# Side-chain swaps in a minibinder against a putative acetyltransferase

The target is a putative acetyltransferase from Pseudomonadota.

Target sequence: MIHIRKSGRDDASALAAIWRDSVLATHDFLSRDDFIEIEKLVCEQYLLKAEIWVAVEDGRPVGFLGMTESHIDSLFIAPDQHGKGIGRQMIAHARALAGIPTVDVNEQNVQAVRFYRHMGFVETGRSPTDDQGRPYPLVHMRLGEQKPTDD

Starting binder sequence: SAAAELLRQVRRLRRKFRRFLDEARKNGKNPKSFFPKSPAAEFFAAMLAILRRIEEILEEEEEEEE

Co-folded model of the target and the binder:
Amino acid sequence: MIHIRKSGRDDASALAAIWRDSVLATHDFLSRDDFIEIEKLVCEQYLLKAEIWVAVEDGRPVGFLGMTESHIDSLFIAPDQHGKGIGRQMIAHARALAGIPTVDVNEQNVQAVRFYRHMGFVETGRSPTDDQGRPYPLVHMRLGEQKPTDD
Amino acid sequence: SAAAELLRQVRRLRRKFRRFLDEARKNGKNPKSFFPKSPAAEFFAAMLAILRRIEEILEEEEEEEE
Repeated sequence: MIHIRKSGRDDASALAAIWRDSVLATHDFLSRDDFIEIEKLVCEQYLLKAEIWVAVEDGRPVGFLGMTESHIDSLFIAPDQHGKGIGRQMIAHARALAGIPTVDVNEQNVQAVRFYRHMGFVETGRSPTDDQGRPYPLVHMRLGEQKPTDD
Repeated sequence: SAAAELLRQVRRLRRKFRRFLDEARKNGKNPKSFFPKSPAAEFFAAMLAILRRIEEILEEEEEEEE
């Protein structure tokens, strides 16, 4: 059984491990020093400071959801826990918190766009560039009306 | 300051990840490109979202410290 609770300081190590395992594919593209810098920033500036909700199974963190007000900043599920509906449960929690959660997804992240559409998010706009005019194509999405479970 | 140094680190890393994704986007328009559906590109995009949030946190802290 999965339950979701707000993170505490004692979760930091487990959440960092979920993040680290989720980003293993990037290790080949980053120097060791860059990875150390990012890991420290994620642990010290994000996981300890942001509003983080933790999915727990059998007393063990298996995923986390980061939010800023109604906006989803991050959603990570331990790679060995994929396919168990944890993502759907975390989105349901975001809806309970915010009513109408939003998310921005880089269009190159095809699986994330498909995931959020499957969860009932609808596109509200696109931004082709960042605040400095460089290509960073985002799809802006928000959760639509509640839909019946389609599993 | 500590926040200013961290902001420089975050901004440098954001530029590096953005460049990687921009190169992947250009290569995705090239028929020989591998990157458009690479798991690495998906995780770099997710990492940029977190780095943007970290930057916002640090900017708020710097403003409060004045």

All structures and binding outcomes here are computer predictions, not laboratory measurements.

1. Leu58→Phe, in the binder's second helix, is predicted to impair binding, so the starting design remains the template, the best design so far. Leucine only grazes the target's Gln45, while phenylalanine rests against it. Elsewhere, binder Glu42 loses a backbone hydrogen bond with target Asn109, which may outweigh the closer fit.

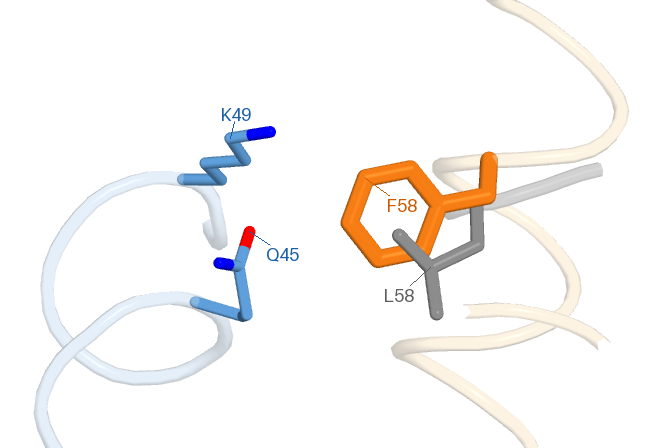
Leu58→Phe, with the old side chain in gray, the new one in orange, and target residues Gln45 and Lys49 in blue. The close-ups each come from a single predicted structure, whose polar contacts are dashed; a bond that most other predictions lack is treated as absent in the text.

2. The second-helix swap Ile54→Trp is predicted to impair binding severely and is discarded. Isoleucine nestles among Leu41, Gln45 and Tyr46 on a target helix. The mutant cannot be placed reliably on the target, so its contacts are unknown, but tryptophan's double ring is probably too large for this space.

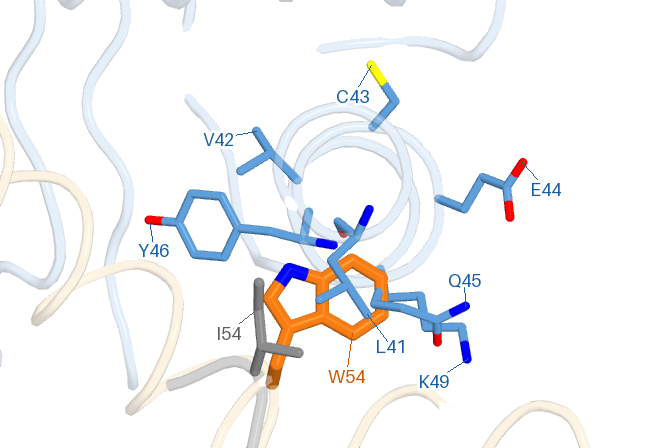
Ile54→Trp laid onto the template's pose, near target residues including Leu41, Val42, Gln45 and Tyr46.

3. Ile50→Arg, one turn earlier, also greatly impairs predicted binding and is dropped. Isoleucine lies against the target's Tyr46, Ser74 and Phe76, a largely aromatic patch. No trustworthy pose emerges with arginine. A likely reason is the cost of burying a long, charged side chain where a compact hydrophobic one fits.

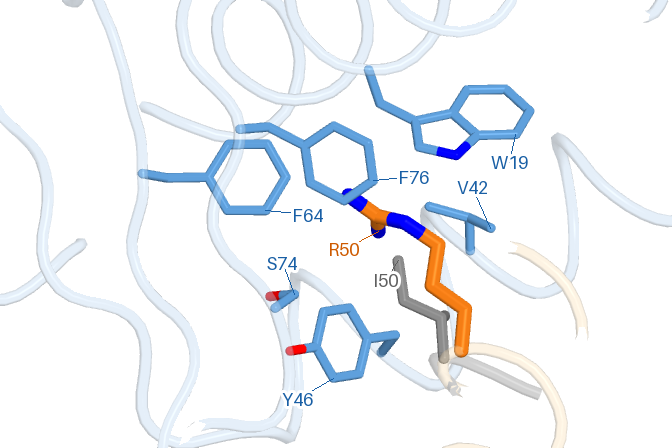
Ile50→Arg laid onto the template's pose, among target residues including Trp19, Tyr46, Ser74 and Phe76.

4. With Phe44→Thr in the second helix, predicted binding is about the same, and the template stands. The ring touches the target's Thr26, Phe29 and Leu30, whereas threonine hardly reaches Phe29. Binder Ala40 also leaves Phe29, but binder Phe17 picks it up and Pro39 meets target Thr26, so neighbors may be compensating.

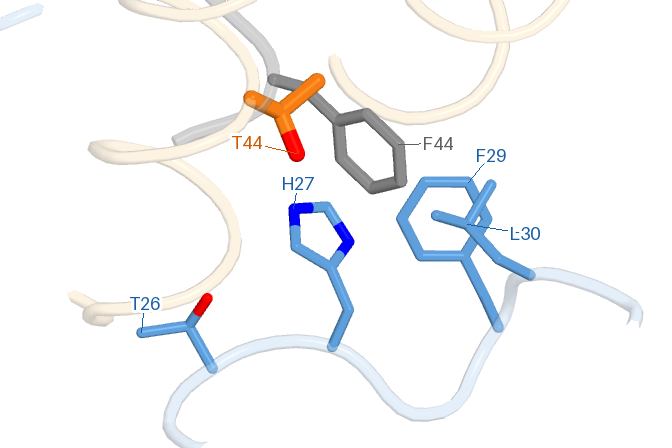
Phe44→Thr beside the target's Thr26, His27, Phe29 and Leu30.

5. Leu48→Val, also in the second helix, makes little difference to predicted binding and is not kept. Both side chains lean on the target's Tyr136, so the shorter one seems sufficient. Backbone hydrogen bonds with target Gln108 and Asn109 disappear, perhaps offset by gains such as a salt bridge from binder Arg14 to target Asp131.

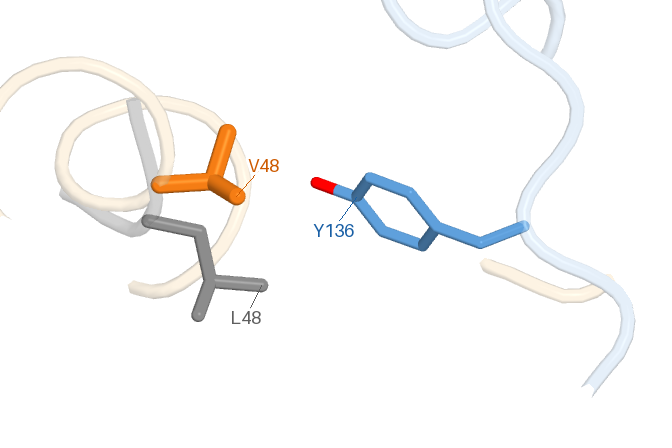
Leu48→Val next to the target's Tyr136.

6. In the binder's loop, Pro36→Gly is predicted to leave binding essentially unchanged, so proline stays. It merely brushes the target's Gln108, and glycine makes no lasting contact. Trading a rigid residue for a flexible one appears to matter little at this fringe of the interface.

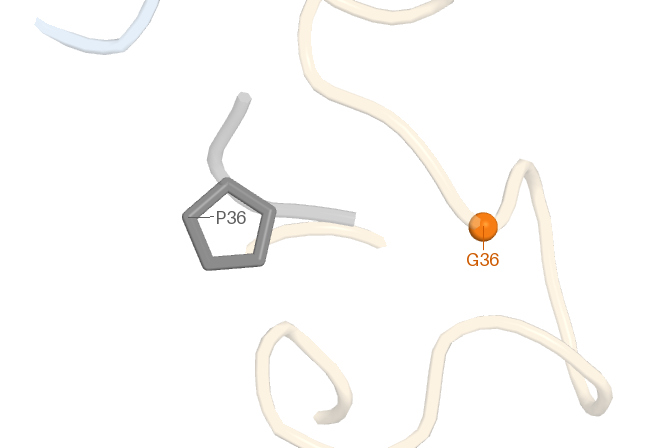
Pro36→Gly, with the old binder laid onto the new pose and no target residue near enough to draw.

7. Arg25→Leu, late in the first helix, is predicted to improve binding, and this mutant becomes the template. Both residues sit against the target's Gln108, while binder Leu21 and Glu42 lose backbone hydrogen bonds with target Gln108 and Asn109. The contacts do not explain the gain, though leucine may offer similar packing with less flexibility and no charge to accommodate.

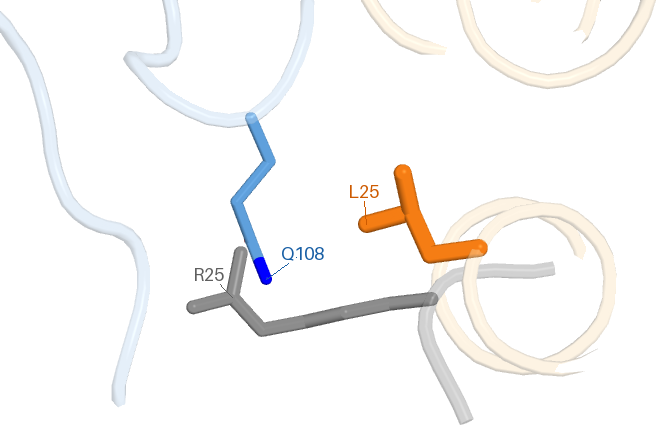
Arg25→Leu by the target's Gln108, with the old binder laid onto the new pose.

8. Near the end of the second helix, Glu61→Thr is predicted to impair binding relative to the new template and is set aside. Glutamate lies along the target's Lys49 and forms a salt bridge with it. Threonine, shorter and neutral, has no stable partner. Losing the charge pair probably costs more than new packing elsewhere returns.

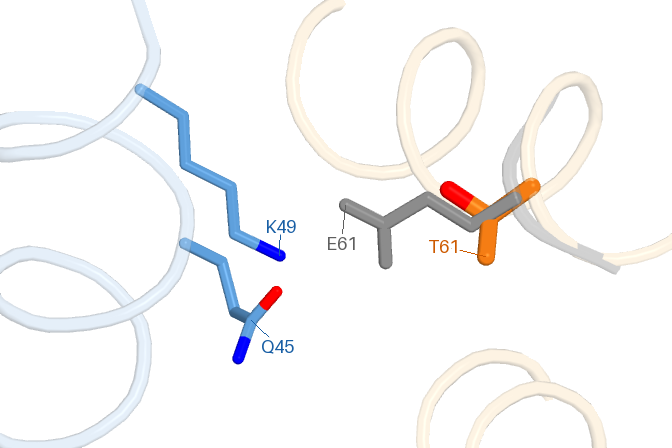
Glu61→Thr with the target's Gln45 and Lys49.

9. Predicted binding holds steady with Asn27→Gln, at the far end of the first helix, and the swap is not adopted. Asparagine has no consistent contact, and the longer glutamine just skims the target's Phe29. That touch, along with some reshuffled packing elsewhere, seems too little to matter.

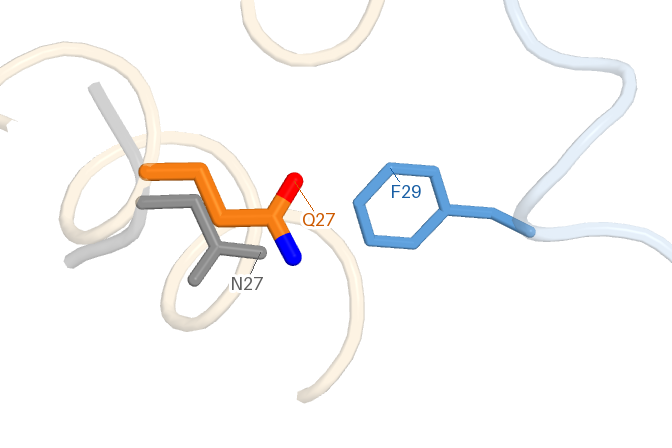
Asn27→Gln near the target's Phe29.

10. The first-helix mutant Gln9→Ala is predicted to bind about as well as the template, which stays in place. Glutamine hydrogen-bonds to the target's Glu37 and touches Leu41, while alanine scarcely reaches Glu37. The bond may be worth little because water can satisfy the same groups, or new packing by binder Phe20 and Phe43 may cover the loss.

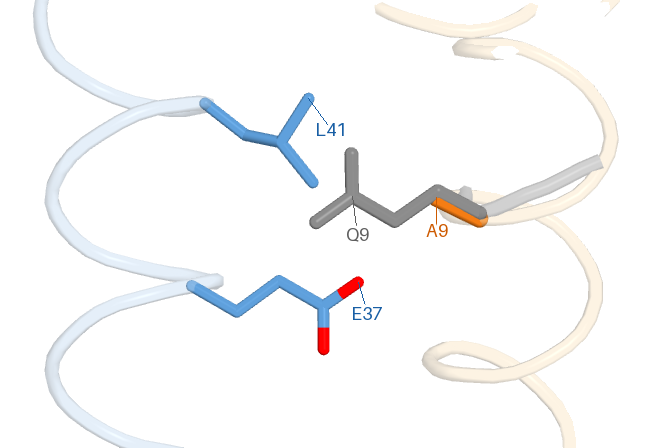
Gln9→Ala opposite the target's Glu37 and Leu41.

11. Arg18→Leu, midway along the first helix, impairs predicted binding, so arginine is retained. It forms a salt bridge with Asp130 in a target loop, although it also lies against that loop's like-charged Arg134. Leucine exchanges these contacts for one with target Tyr136. The salt bridge apparently counts for more than relief from repulsion and a new hydrophobic contact.

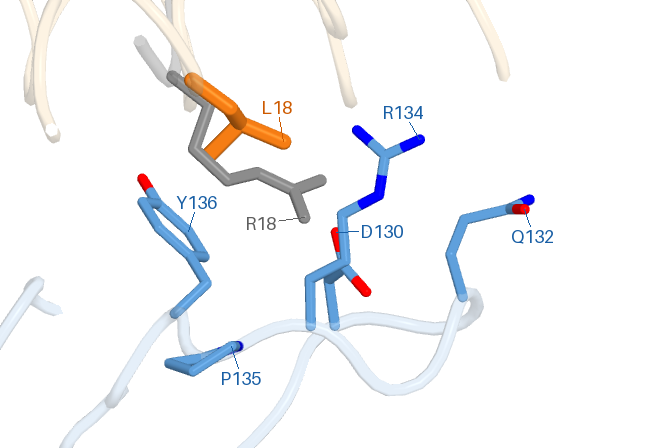
Arg18→Leu beside target residues including Asp130, Arg134 and Tyr136.

12. The prediction for Ile57→Gln, in the second helix, is impaired binding, and the template is unchanged. Isoleucine rests on the target's Lys49, whose long hydrocarbon stem can support nonpolar packing. Glutamine holds no steady contact, and binder Ile54 loses touch with target Leu41, suggesting that this stretch of helix sits less snugly.

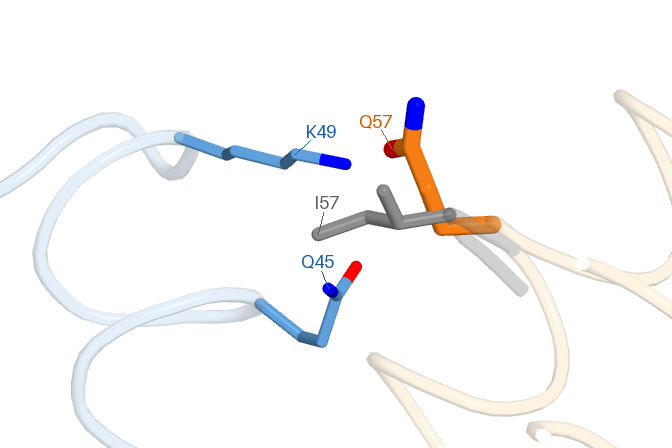
Ile57→Gln alongside the target's Gln45 and Lys49.

13. Glu61→Ile, back near the end of the second helix, is predicted to impair binding and is rejected. Isoleucine makes only glancing contact with the target's Lys49 and cannot replace glutamate's salt bridge. With both a polar and a hydrophobic replacement faring worse, glutamate's charge and reach look like the useful features.

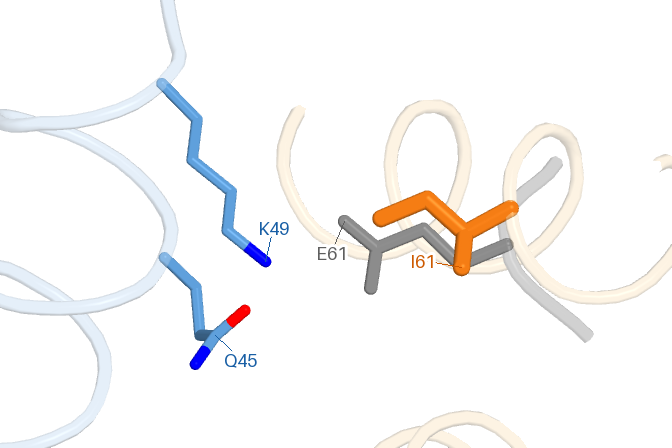
Glu61→Ile near the target's Gln45 and Lys49.

14. Ile54→Leu, in the second helix, is predicted to improve binding and joins Leu25 in the template. Isoleucine contacts the target's Leu41, Val42, Gln45 and Tyr46, of which leucine keeps Leu41 and Gln45. Meanwhile, binder Ile57 gains target Ala50 and binder Arg18 gains target Tyr136. Leucine has the same volume but branches farther from the backbone, so it may let the helix settle better without the bulk of tryptophan.

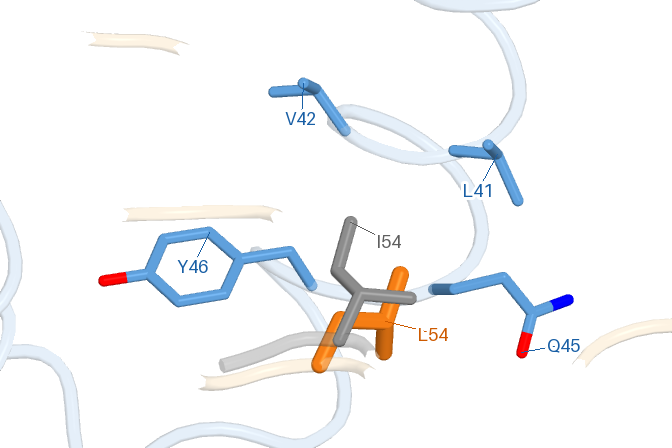
Ile54→Leu among the target's Leu41, Val42, Gln45 and Tyr46.

15. The loop swap Pro36→Glu has no clear effect on predicted binding and is not carried forward. Neither residue keeps a contact with the target. As with glycine, the result suggests a tolerant position.

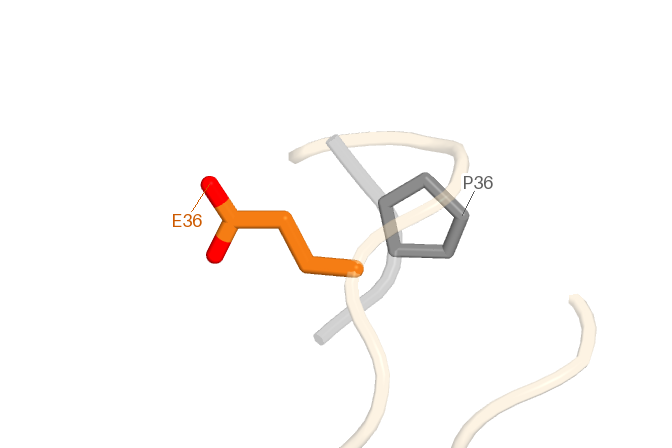
Pro36→Glu, with no target residue close enough to show.

16. Leu21→Val, in the first helix, is predicted to impair binding, so leucine stays. Both residues touch the target's Tyr136, and the contacts leave the difference unexplained. The shorter valine may cover the ring less well or favor the helix less, although the same swap is tolerated at binder position 48.

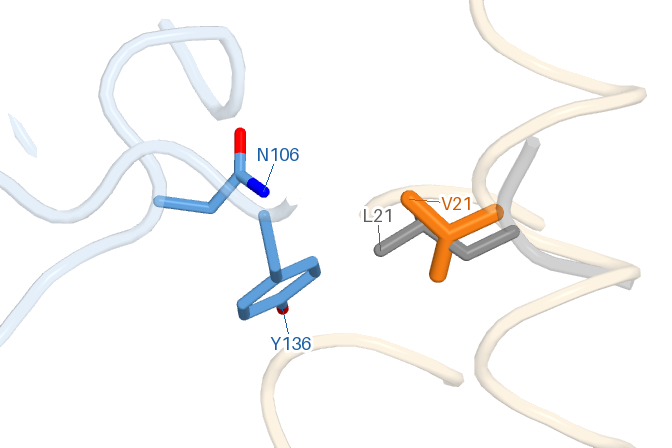
Leu21→Val with the target's Asn106 and Tyr136.

The best design overall carries Arg25→Leu and Ile54→Leu. It is predicted to bind far better than the starting design, and its interface is modelled with confidence.

Final binder sequence: SAAAELLRQVRRLRRKFRRFLDEALKNGKNPKSFFPKSPAAEFFAAMLAILRRLEEILEEEEEEEE

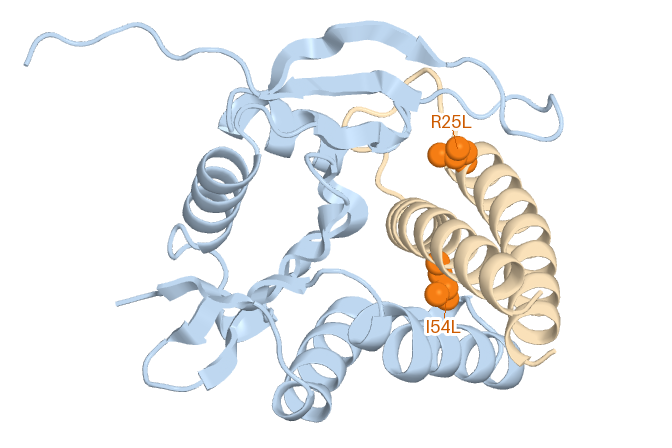
The final complex, with the target in pale blue, the binder in pale orange, and the side chains from Arg25→Leu and Ile54→Leu as orange spheres.

For this target, the predictions favor medium-sized aliphatic side chains along the binder's second helix. Ile50 meets the target's Tyr46 and Phe76, Leu54 meets its Leu41 and Gln45, and Ile57 meets its Lys49 and Ala50. On the first helix, leucine is favored at position 21, against target Tyr136, and at position 25, against target Gln108. Binder Phe17, Phe43 and Met47 add further hydrophobic contacts, though no swap tests them.

The predictions also favor keeping opposite charges paired, with binder Arg18 facing target Asp130 and binder Glu61 facing target Lys49. Binder positions 9, 27, 36, 44 and 48 tolerate the swaps tried without benefiting from them.

The changes most worth avoiding are a long, charged residue at binder position 50 and a bulky aromatic at 54. Predicted binding also suffers from neutral replacements at 18 or 61, a polar side chain at 57, valine at 21 and phenylalanine at 58.